# Nanobody variants against a halobacterial output domain-containing protein

The target is a halobacterial output domain-containing protein from Rhodobacterales, possibly a single domain of it.

Target sequence: MRLEPTPEGGFVIDAQDLGPLLGVDAAQVPDLMREGHLTRRFERGEGEDLGRFRLTFRYGTVTVRLVLTADGTVIEQSRILGAVPS

Starting nanobody, numbered sequentially along the chain: QVQLVESGGGMVQPGGSLRLSCAASGFIFSLHAMSWVRRAPGKGPEWVSTIGVFTGRTSYADSVKGRFTISRDNAKNTLYLQMNSLKPEDTALYYCTAELGLIGGRIYVQPPYWGQGTQVTVSS

Predicted starting complex, target first:
């Protein structure tokens, strides 16, 4: 999977791709984010992780983490169930 | 060029009020969630308040609930923070931040924009 890089140094994922990862209907993703029930987090790697990026998406007890290179290539993906801090 | 310029800081006595403004340019203001973050001397950043895209949901840190009100004027590309009943512990450099939300089913995940900050000092 590859995400589109942005000129601002971030990434774009479509609701059609994110919904299935979280177990939600893609059509509901915009409203869930607007209401604060689905959250996202951006992290830039430093030191040994320079040039790597981590995106974290949370909905209910589901946490999805994607590790990316600068061109948006997903090199790691995890799906965690249950209460995960961060 | 993205700019966030905070203003309205100053010195006030405990119990006083200030209204902070953050003038934004270089991006589509209404599509960004806006936040206030403060940094007291010798401390790390502390989240204060967030207002969602357009006229979205507001949220506040417990330490400011009931005293501070966040608002936005999308026609003027301006974010506000009304601060009432100010306490010495509210003394800090206050930053405006902007984070792009989502557009047409496309979810943007990127580092937020930051302003330079405006100083608020509460002392007798």
């Amino acid at each position: 999977m590859r995400l589109e890089p942005t000129p601002e140094g971030g990434f774009v994922i479509d609701a059609q791709d994110l919904g299935p990862l979280l177990g939600v209907d893609a059509a509901q993703v915009p409203d869930l984010m607007r209401e604060g029930h689905l959250t996202r987090r951006f992290e830039r790697g430093e030191g040994e992780d320079l040039g790597r990026f981590r995106l974290t998406f949370r909905y209910g007890t589901v946490t999805v983490r994607l590790v990316l290179t600068a061109d948006g290539t997903v090199i790691e993906q995890s799906r965690i169930l249950g209460a995960v801090p961060s | 060029q993205v700019q966030l310029v905070e203003s309205g800081g100053g010195m006030v006595q405990p119990g006083g009020s200030l209204r902070l403004s953050c003038a934004a340019s270089g991006f589509i203001f209404s599509l960004h969630a806006m936040s206030w973050v403060r940094r007291a001397p010798g401390k790390g950043p502390e989240w204060v308040s967030t207002i969602g895209v357009f006229t979205g949901r507001t949220s506040y840190a417990d330490s400011v609930k009931g005293r501070f009100t966040i608002s936005r004027d999308n026609a003027k590309n301006t974010l506000y923070l009304q601060m009432n009943s100010l306490k010495p512990e509210d003394t800090a450099l206050y930053y405006c931040t902007a984070e792009l939300g989502l557009i047409g089913g496309r979810i943007y995940v990127q580092p937020p924009y930051w302003g330079q900050g405006t100083q608020v000092t509460v002392s007798s």

All structures and binding effects described here come from computation, and none has been measured in the laboratory.

1. As a variant of the starting nanobody, Gly52→Arg in CDR2 is predicted to be a stronger binder. The glycine has no lasting contact with the target, whereas the arginine just reaches target Arg34, Glu35 and Gly36, where a helix runs out into a loop. Binder Leu102 also gains contact with target Arg34. A positive charge near Glu35 may help, though the touch is so light that the benefit could be indirect. This design becomes the running best.

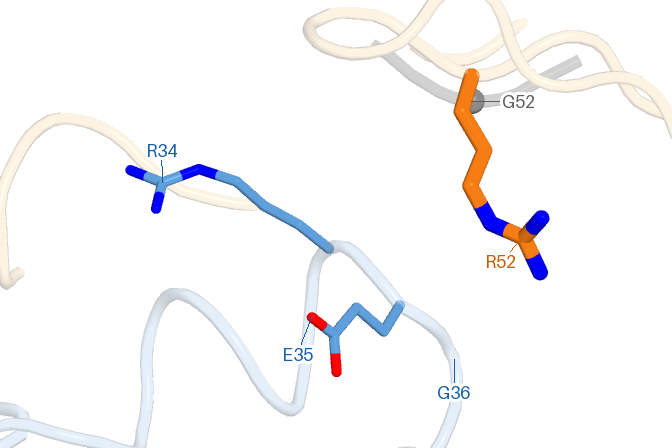
Gly52→Arg beside target Arg34, Glu35 and Gly36, with the old side chain gray, the new one orange and target residues blue. Only one of the repeated predictions is pictured each time, with dashes for its possible hydrogen bonds; some don't hold up in repeat predictions, and the text doesn't count them.

2. What Tyr113→Gly in CDR3 does, basically, is reduce predicted binding sharply. The tyrosine lies against Glu8, in a target loop, and hydrogen-bonds to it. With glycine, the nanobody cannot be placed reliably on the target, so there are no new contacts to read. Removing the ring and its hydroxyl presumably gives up that hold on Glu8 and may loosen the base of CDR3. Tyr113 stays.

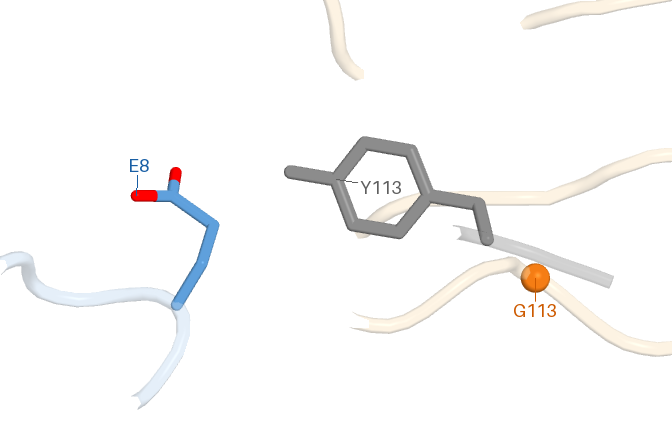
Tyr113→Gly near target Glu8, with the variant laid onto the earlier design's pose.

3. For the binder in complex with the target, Arg57→Ile in CDR2 is computed to be roughly affinity-neutral. In the running best the arginine only grazes target Glu35, and the isoleucine rests against that same residue. A weak electrostatic attraction may simply have been traded for a little packing. With no clear gain, Arg57 is retained.

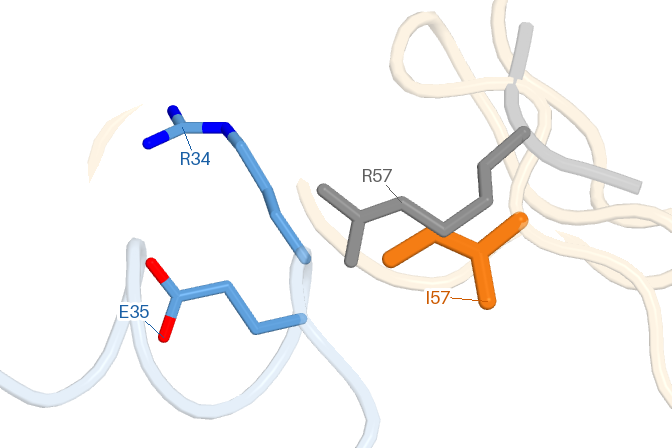
Arg57→Ile with target Arg34 and Glu35.

4. The modeled complex suggests that Leu102→Tyr in CDR3 loosens binding relative to the running best. Leucine sits on a helical patch formed by target Pro30, Met33 and Arg34. Tyrosine keeps Pro30 and Met33 but loses Arg34, while binder Ile107 picks up target Leu18. The long, flat ring probably follows this surface less well than a branched aliphatic side chain, and Leu102 is kept.

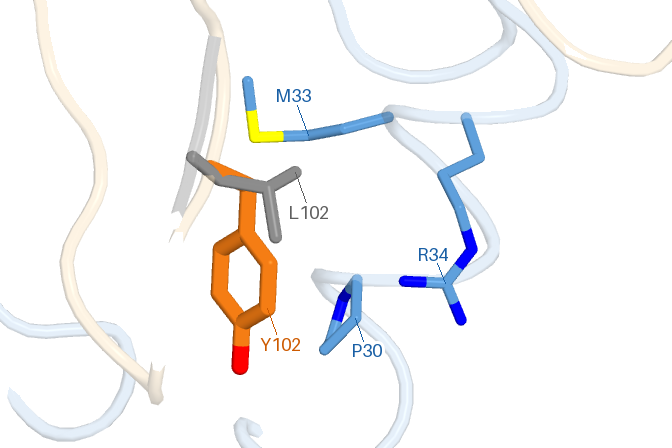
Leu102→Tyr with target Pro30, Met33 and Arg34.

5. With Arg52→Asn, the nanobody is expected to rank below the running best as a binder. The shorter, neutral side chain gives up the light touch on target Arg34, Glu35 and Gly36. Binder Leu102 also comes away from target Arg34, and binder Gln110 from target Glu8. Since glycine and asparagine both trail arginine, reach or positive charge seems to matter here. Arg52 remains.

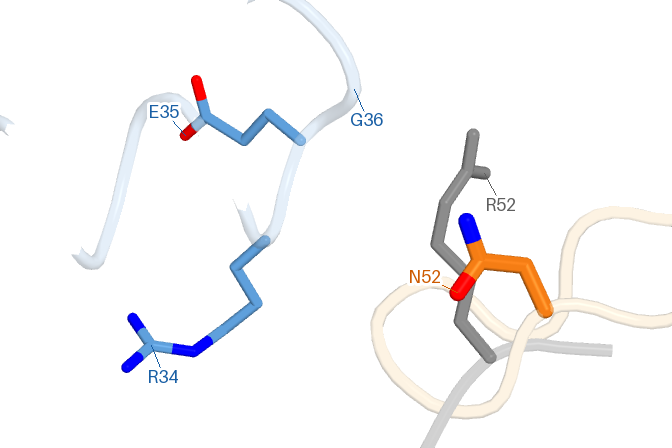
Arg52→Asn with target Arg34, Glu35 and Gly36.

6. Once Arg106→Trp is made in CDR3, the binder is predicted to grip the target far more loosely than the running best does. Arginine forms a salt bridge with target Glu4 and lies across target Val12, both on strands. The tryptophan variant yields no trustworthy bound arrangement. An indole cannot replace the charge pairing, which is a plausible cause, although its bulk may contribute too. The swap is dropped.

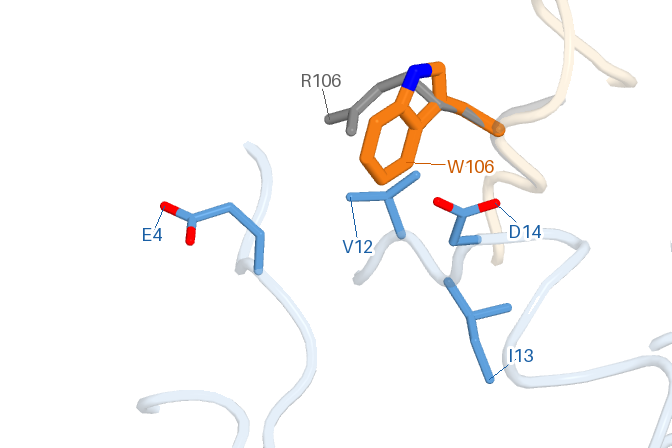
Arg106→Trp with target Glu4, Val12, Ile13 and Asp14.

7. As a variant of the running best, Gly105→Asn in CDR3 is a stronger binder in the prediction. The main-chain hydrogen bond to the backbone of target Ala15 survives, and the new residue also nestles against that alanine. The added contact may explain the gain, and replacing a flexible glycine could also lower the cost of ordering the loop. Asn105 joins Arg52 in the running best.

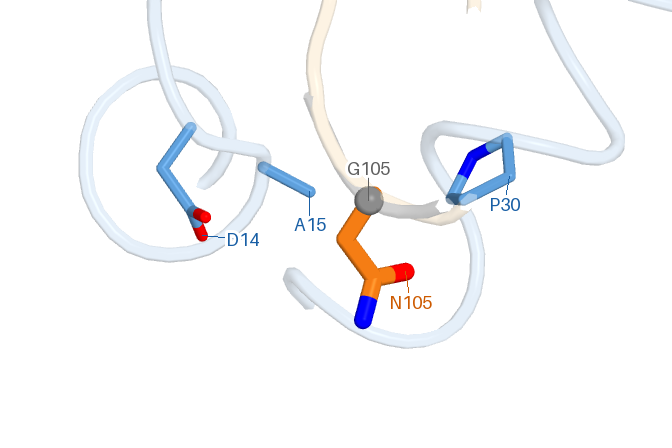
Gly105→Asn with target Asp14, Ala15 and Pro30.

8. The computed effect of Gln110→Glu in CDR3 is to reduce binding. Glutamine hydrogen-bonds to target Thr6 and leans on target Glu8. Glutamate keeps the hydrogen bond and fits against target Thr6, Glu8 and Gly10, but it brings a negative charge close to that of Glu8. Binder Tyr113 meanwhile loses both its hydrogen bond and its packing with Glu8. Because the side chains are nearly identical in shape, repulsion is the likeliest explanation. Gln110 stays.

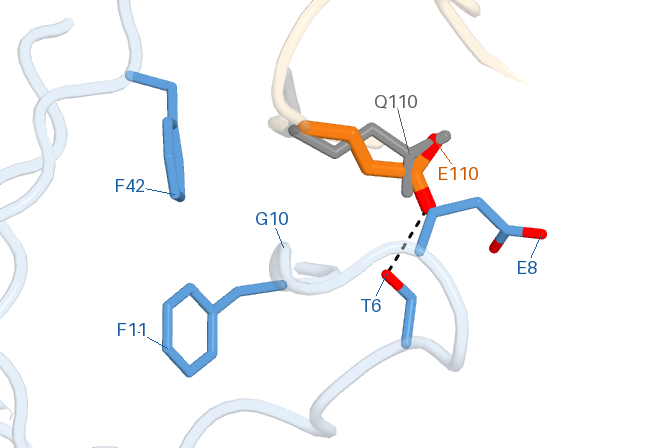
Gln110→Glu with target Thr6, Glu8, Gly10, Phe11 and Phe42.

9. In the modeled complex, Tyr108→His in CDR3 is a strongly affinity-reducing change. Tyrosine covers target Thr6 and Val12 while its backbone hydrogen-bonds to target Arg40. Histidine preserves that bond and the Val12 contact but lets go of Thr6. Elsewhere, binder Glu99 and Leu102 lose their packing against target Arg40 and Arg34, respectively, and binder Gln110 loses its hydrogen bond to Thr6. The larger ring may therefore help seat the whole loop, and Tyr108 is retained.

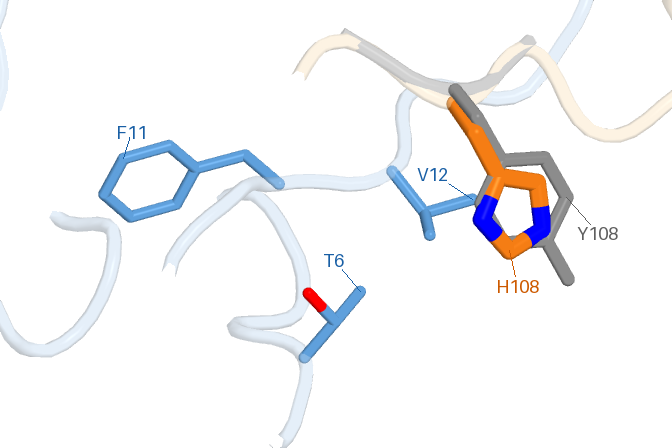
Tyr108→His with target Thr6, Phe11 and Val12.

10. Modeling suggests that Ile107→Asn in CDR3 greatly loosens binding compared with the running best. Isoleucine pairs its backbone with that of target Ile13 and sets its side chain among target Ile13, Ala15, Val29 and Met33. No dependable complex emerges for the asparagine variant. An amide in such a nonpolar pocket would shed water with little hydrogen bonding in return, which probably accounts for the result. Ile107 stays.

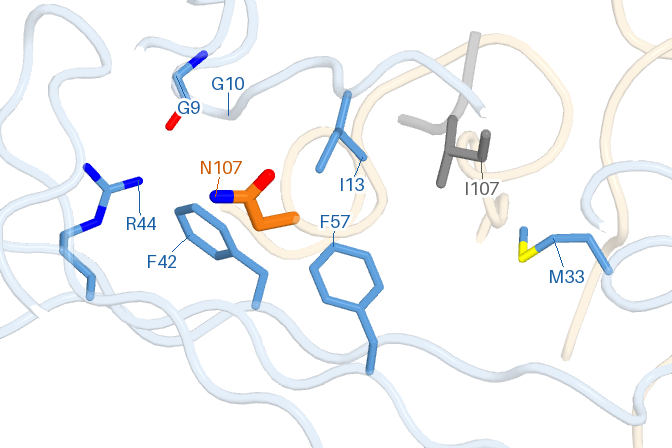
Ile107→Asn laid onto the earlier design's pose, with target residues including Ile13, Met33, Phe42 and Phe57.

11. With Val53→Ala in CDR2, the nanobody is predicted to rank above the running best as a binder. Neither residue makes a persistent contact with the target. The differences appear in CDR3, where binder Ile107 gains target Leu18 and binder Leu102 loses target Met33. These shifts do not clearly explain the improvement, though a smaller side chain might let the binder's loops settle differently. Ala53 is carried forward with Arg52 and Asn105.

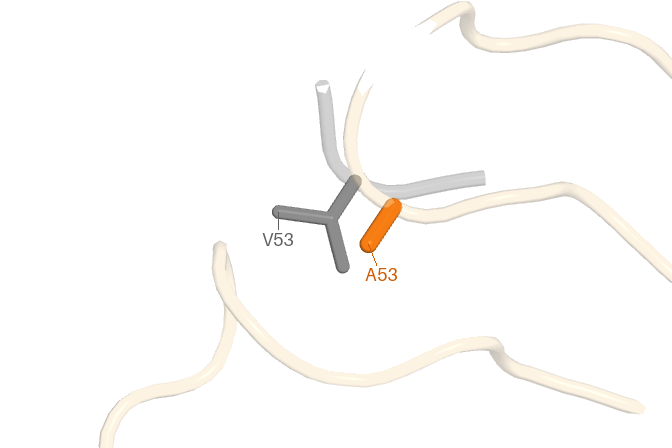
Val53→Ala, with no target residue close enough to be drawn.

12. Once Tyr108→Arg is made, the binder is expected to hold the target much more loosely than the running best does. The backbone hydrogen bond to target Arg40 persists, but the packing against target Thr6 and Val12 disappears, and binder Leu100 loses its own backbone bond to Arg40. Taken with the histidine design, this suggests that the site prefers a broad aromatic ring spanning Thr6 and Val12. The running best keeps its tyrosine.

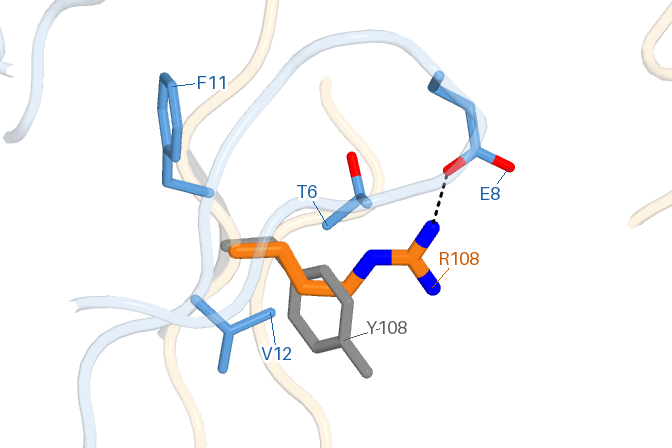
Tyr108→Arg with target Thr6, Glu8, Phe11 and Val12.

13. As a variant of the running best, Val109→Phe in CDR3 is computed to be a weaker binder. Valine makes a main-chain hydrogen bond with the backbone of target Phe11 and fits against target Arg40, Phe42, Leu55 and Phe57, all on strands. Phenylalanine keeps all of this and adds target Ile13, so the contacts alone do not explain the drop. The ring may crowd a pocket that valine already fills adequately. Val109 remains.

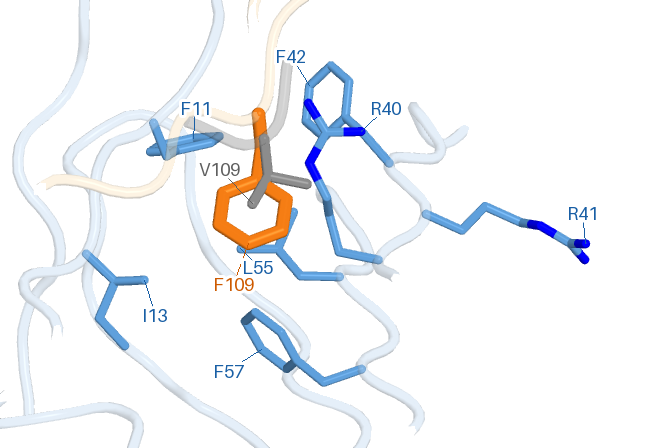
Val109→Phe with target Phe11, Ile13, Arg40, Arg41, Phe42, Leu55 and Phe57.

14. What Arg106→Leu does is cut predicted binding severely. Leucine still touches target Val12 and also meets target Asp14, while binder Leu102 regains target Met33, but the salt bridge to target Glu4 is gone. Leucine and tryptophan differ greatly in size and both fare badly, which points to the missing positive charge in this acidic neighborhood. Arg106 is kept.

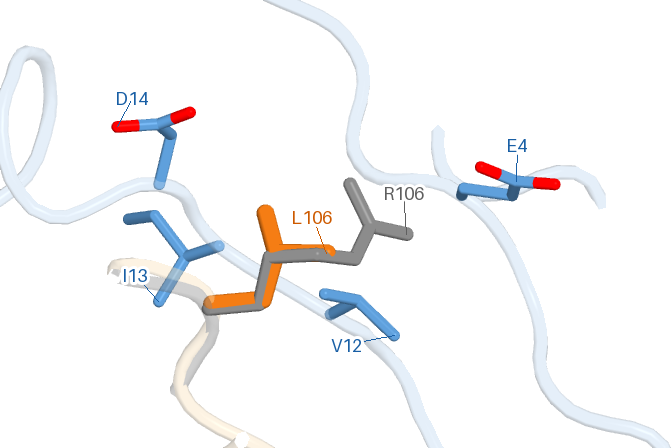
Arg106→Leu with target Glu4, Val12, Ile13 and Asp14.

15. For the bound nanobody, Gln110→Met is predicted to be a strongly affinity-reducing change. In the running best, glutamine hydrogen-bonds to target Thr6 and lies against target Glu8 and Gly10. Methionine contacts Thr6 and Gly10 but makes no such bond. Binder Tyr113 again loses its hold on Glu8, and binder Ile107 parts from target Leu18. A side chain of similar length is apparently not enough without the polar amide, and the swap is set aside.

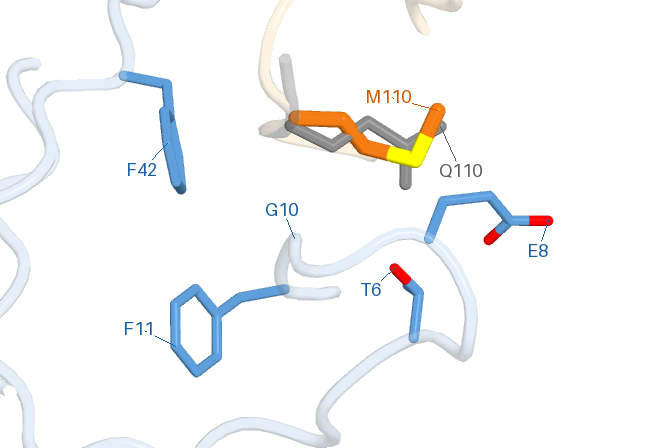
Gln110→Met with target Thr6, Glu8, Gly10, Phe11 and Phe42.

16. The modeled complex suggests that Gln110→Gly loosens binding by a large margin versus the running best. Glycine lacks the hydrogen bond to target Thr6 and only brushes target Gly10 and Phe42. New contacts form between binder Leu31 and target Arg34 and between binder Leu102 and target Met33, and binder Arg106 gains a salt bridge to target Asp14. Against that, binder Phe54 leaves target Arg34, binder Glu99 loses its salt bridge to target Arg40, and binder Asn105 loses its backbone bond to target Ala15. Across the swaps at this position, a neutral side chain that can hydrogen-bond seems best at keeping the interface in register. Gln110 stays.

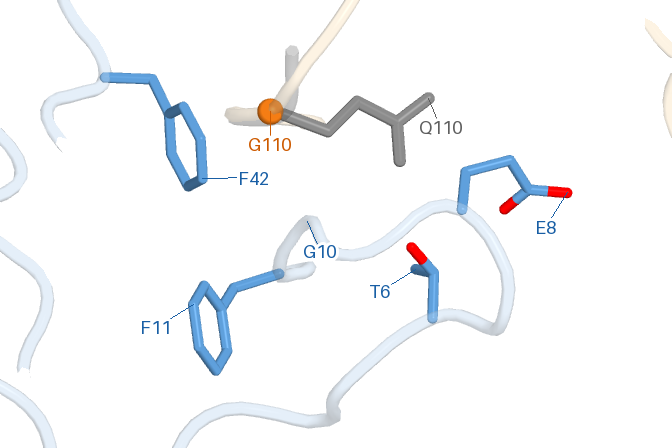
Gln110→Gly with target Thr6, Glu8, Gly10, Phe11 and Phe42.

The best design of the series carries Gly52→Arg, Val53→Ala and Gly105→Asn. It ranks far above the starting nanobody as a predicted binder, and its interface is modeled with moderate confidence.

Final sequence: QVQLVESGGGMVQPGGSLRLSCAASGFIFSLHAMSWVRRAPGKGPEWVSTIRAFTGRTSYADSVKGRFTISRDNAKNTLYLQMNSLKPEDTALYYCTAELGLIGNRIYVQPPYWGQGTQVTVSS

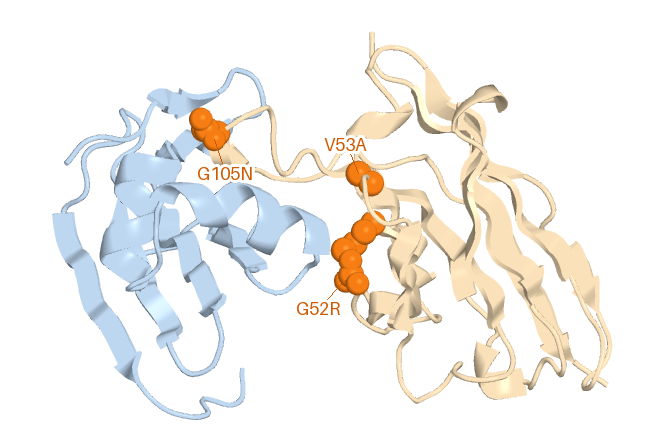
The whole final complex, with the target pale blue, the binder pale orange and the side chains that differ from the start as orange spheres.

The predictions favor a binder whose interface is carried by CDR3, with the backbone of residues 105, 107 and 109 hydrogen-bonded to that of target Ala15, Ile13 and Phe11. Along this stretch they favor a positive Arg106 for target Glu4, a hydrophobic Ile107 for the pocket around target Ile13 and Met33, an aromatic Tyr108 across target Thr6 and Val12, and a compact Val109 beside target Phe42, Leu55 and Phe57. Further along, the neutral amide of binder Gln110 and the ring of binder Tyr113 hold target Thr6 and Glu8. Binder Glu99 and the backbone of binder Leu100 engage target Arg40, though neither position is varied here.

Around that core, the preferred binder residues are Leu102 against the target helix, Asn105 in place of glycine, a long, positive Arg52 and a small Ala53, while position 57 accepts arginine or isoleucine about equally. The predictions argue against removing the charge at 106, making 107 polar, giving up the tyrosine at 108 or 113, putting aromatic bulk at 102 or 109, and replacing the amide at 110 with an acid, a nonpolar chain or glycine.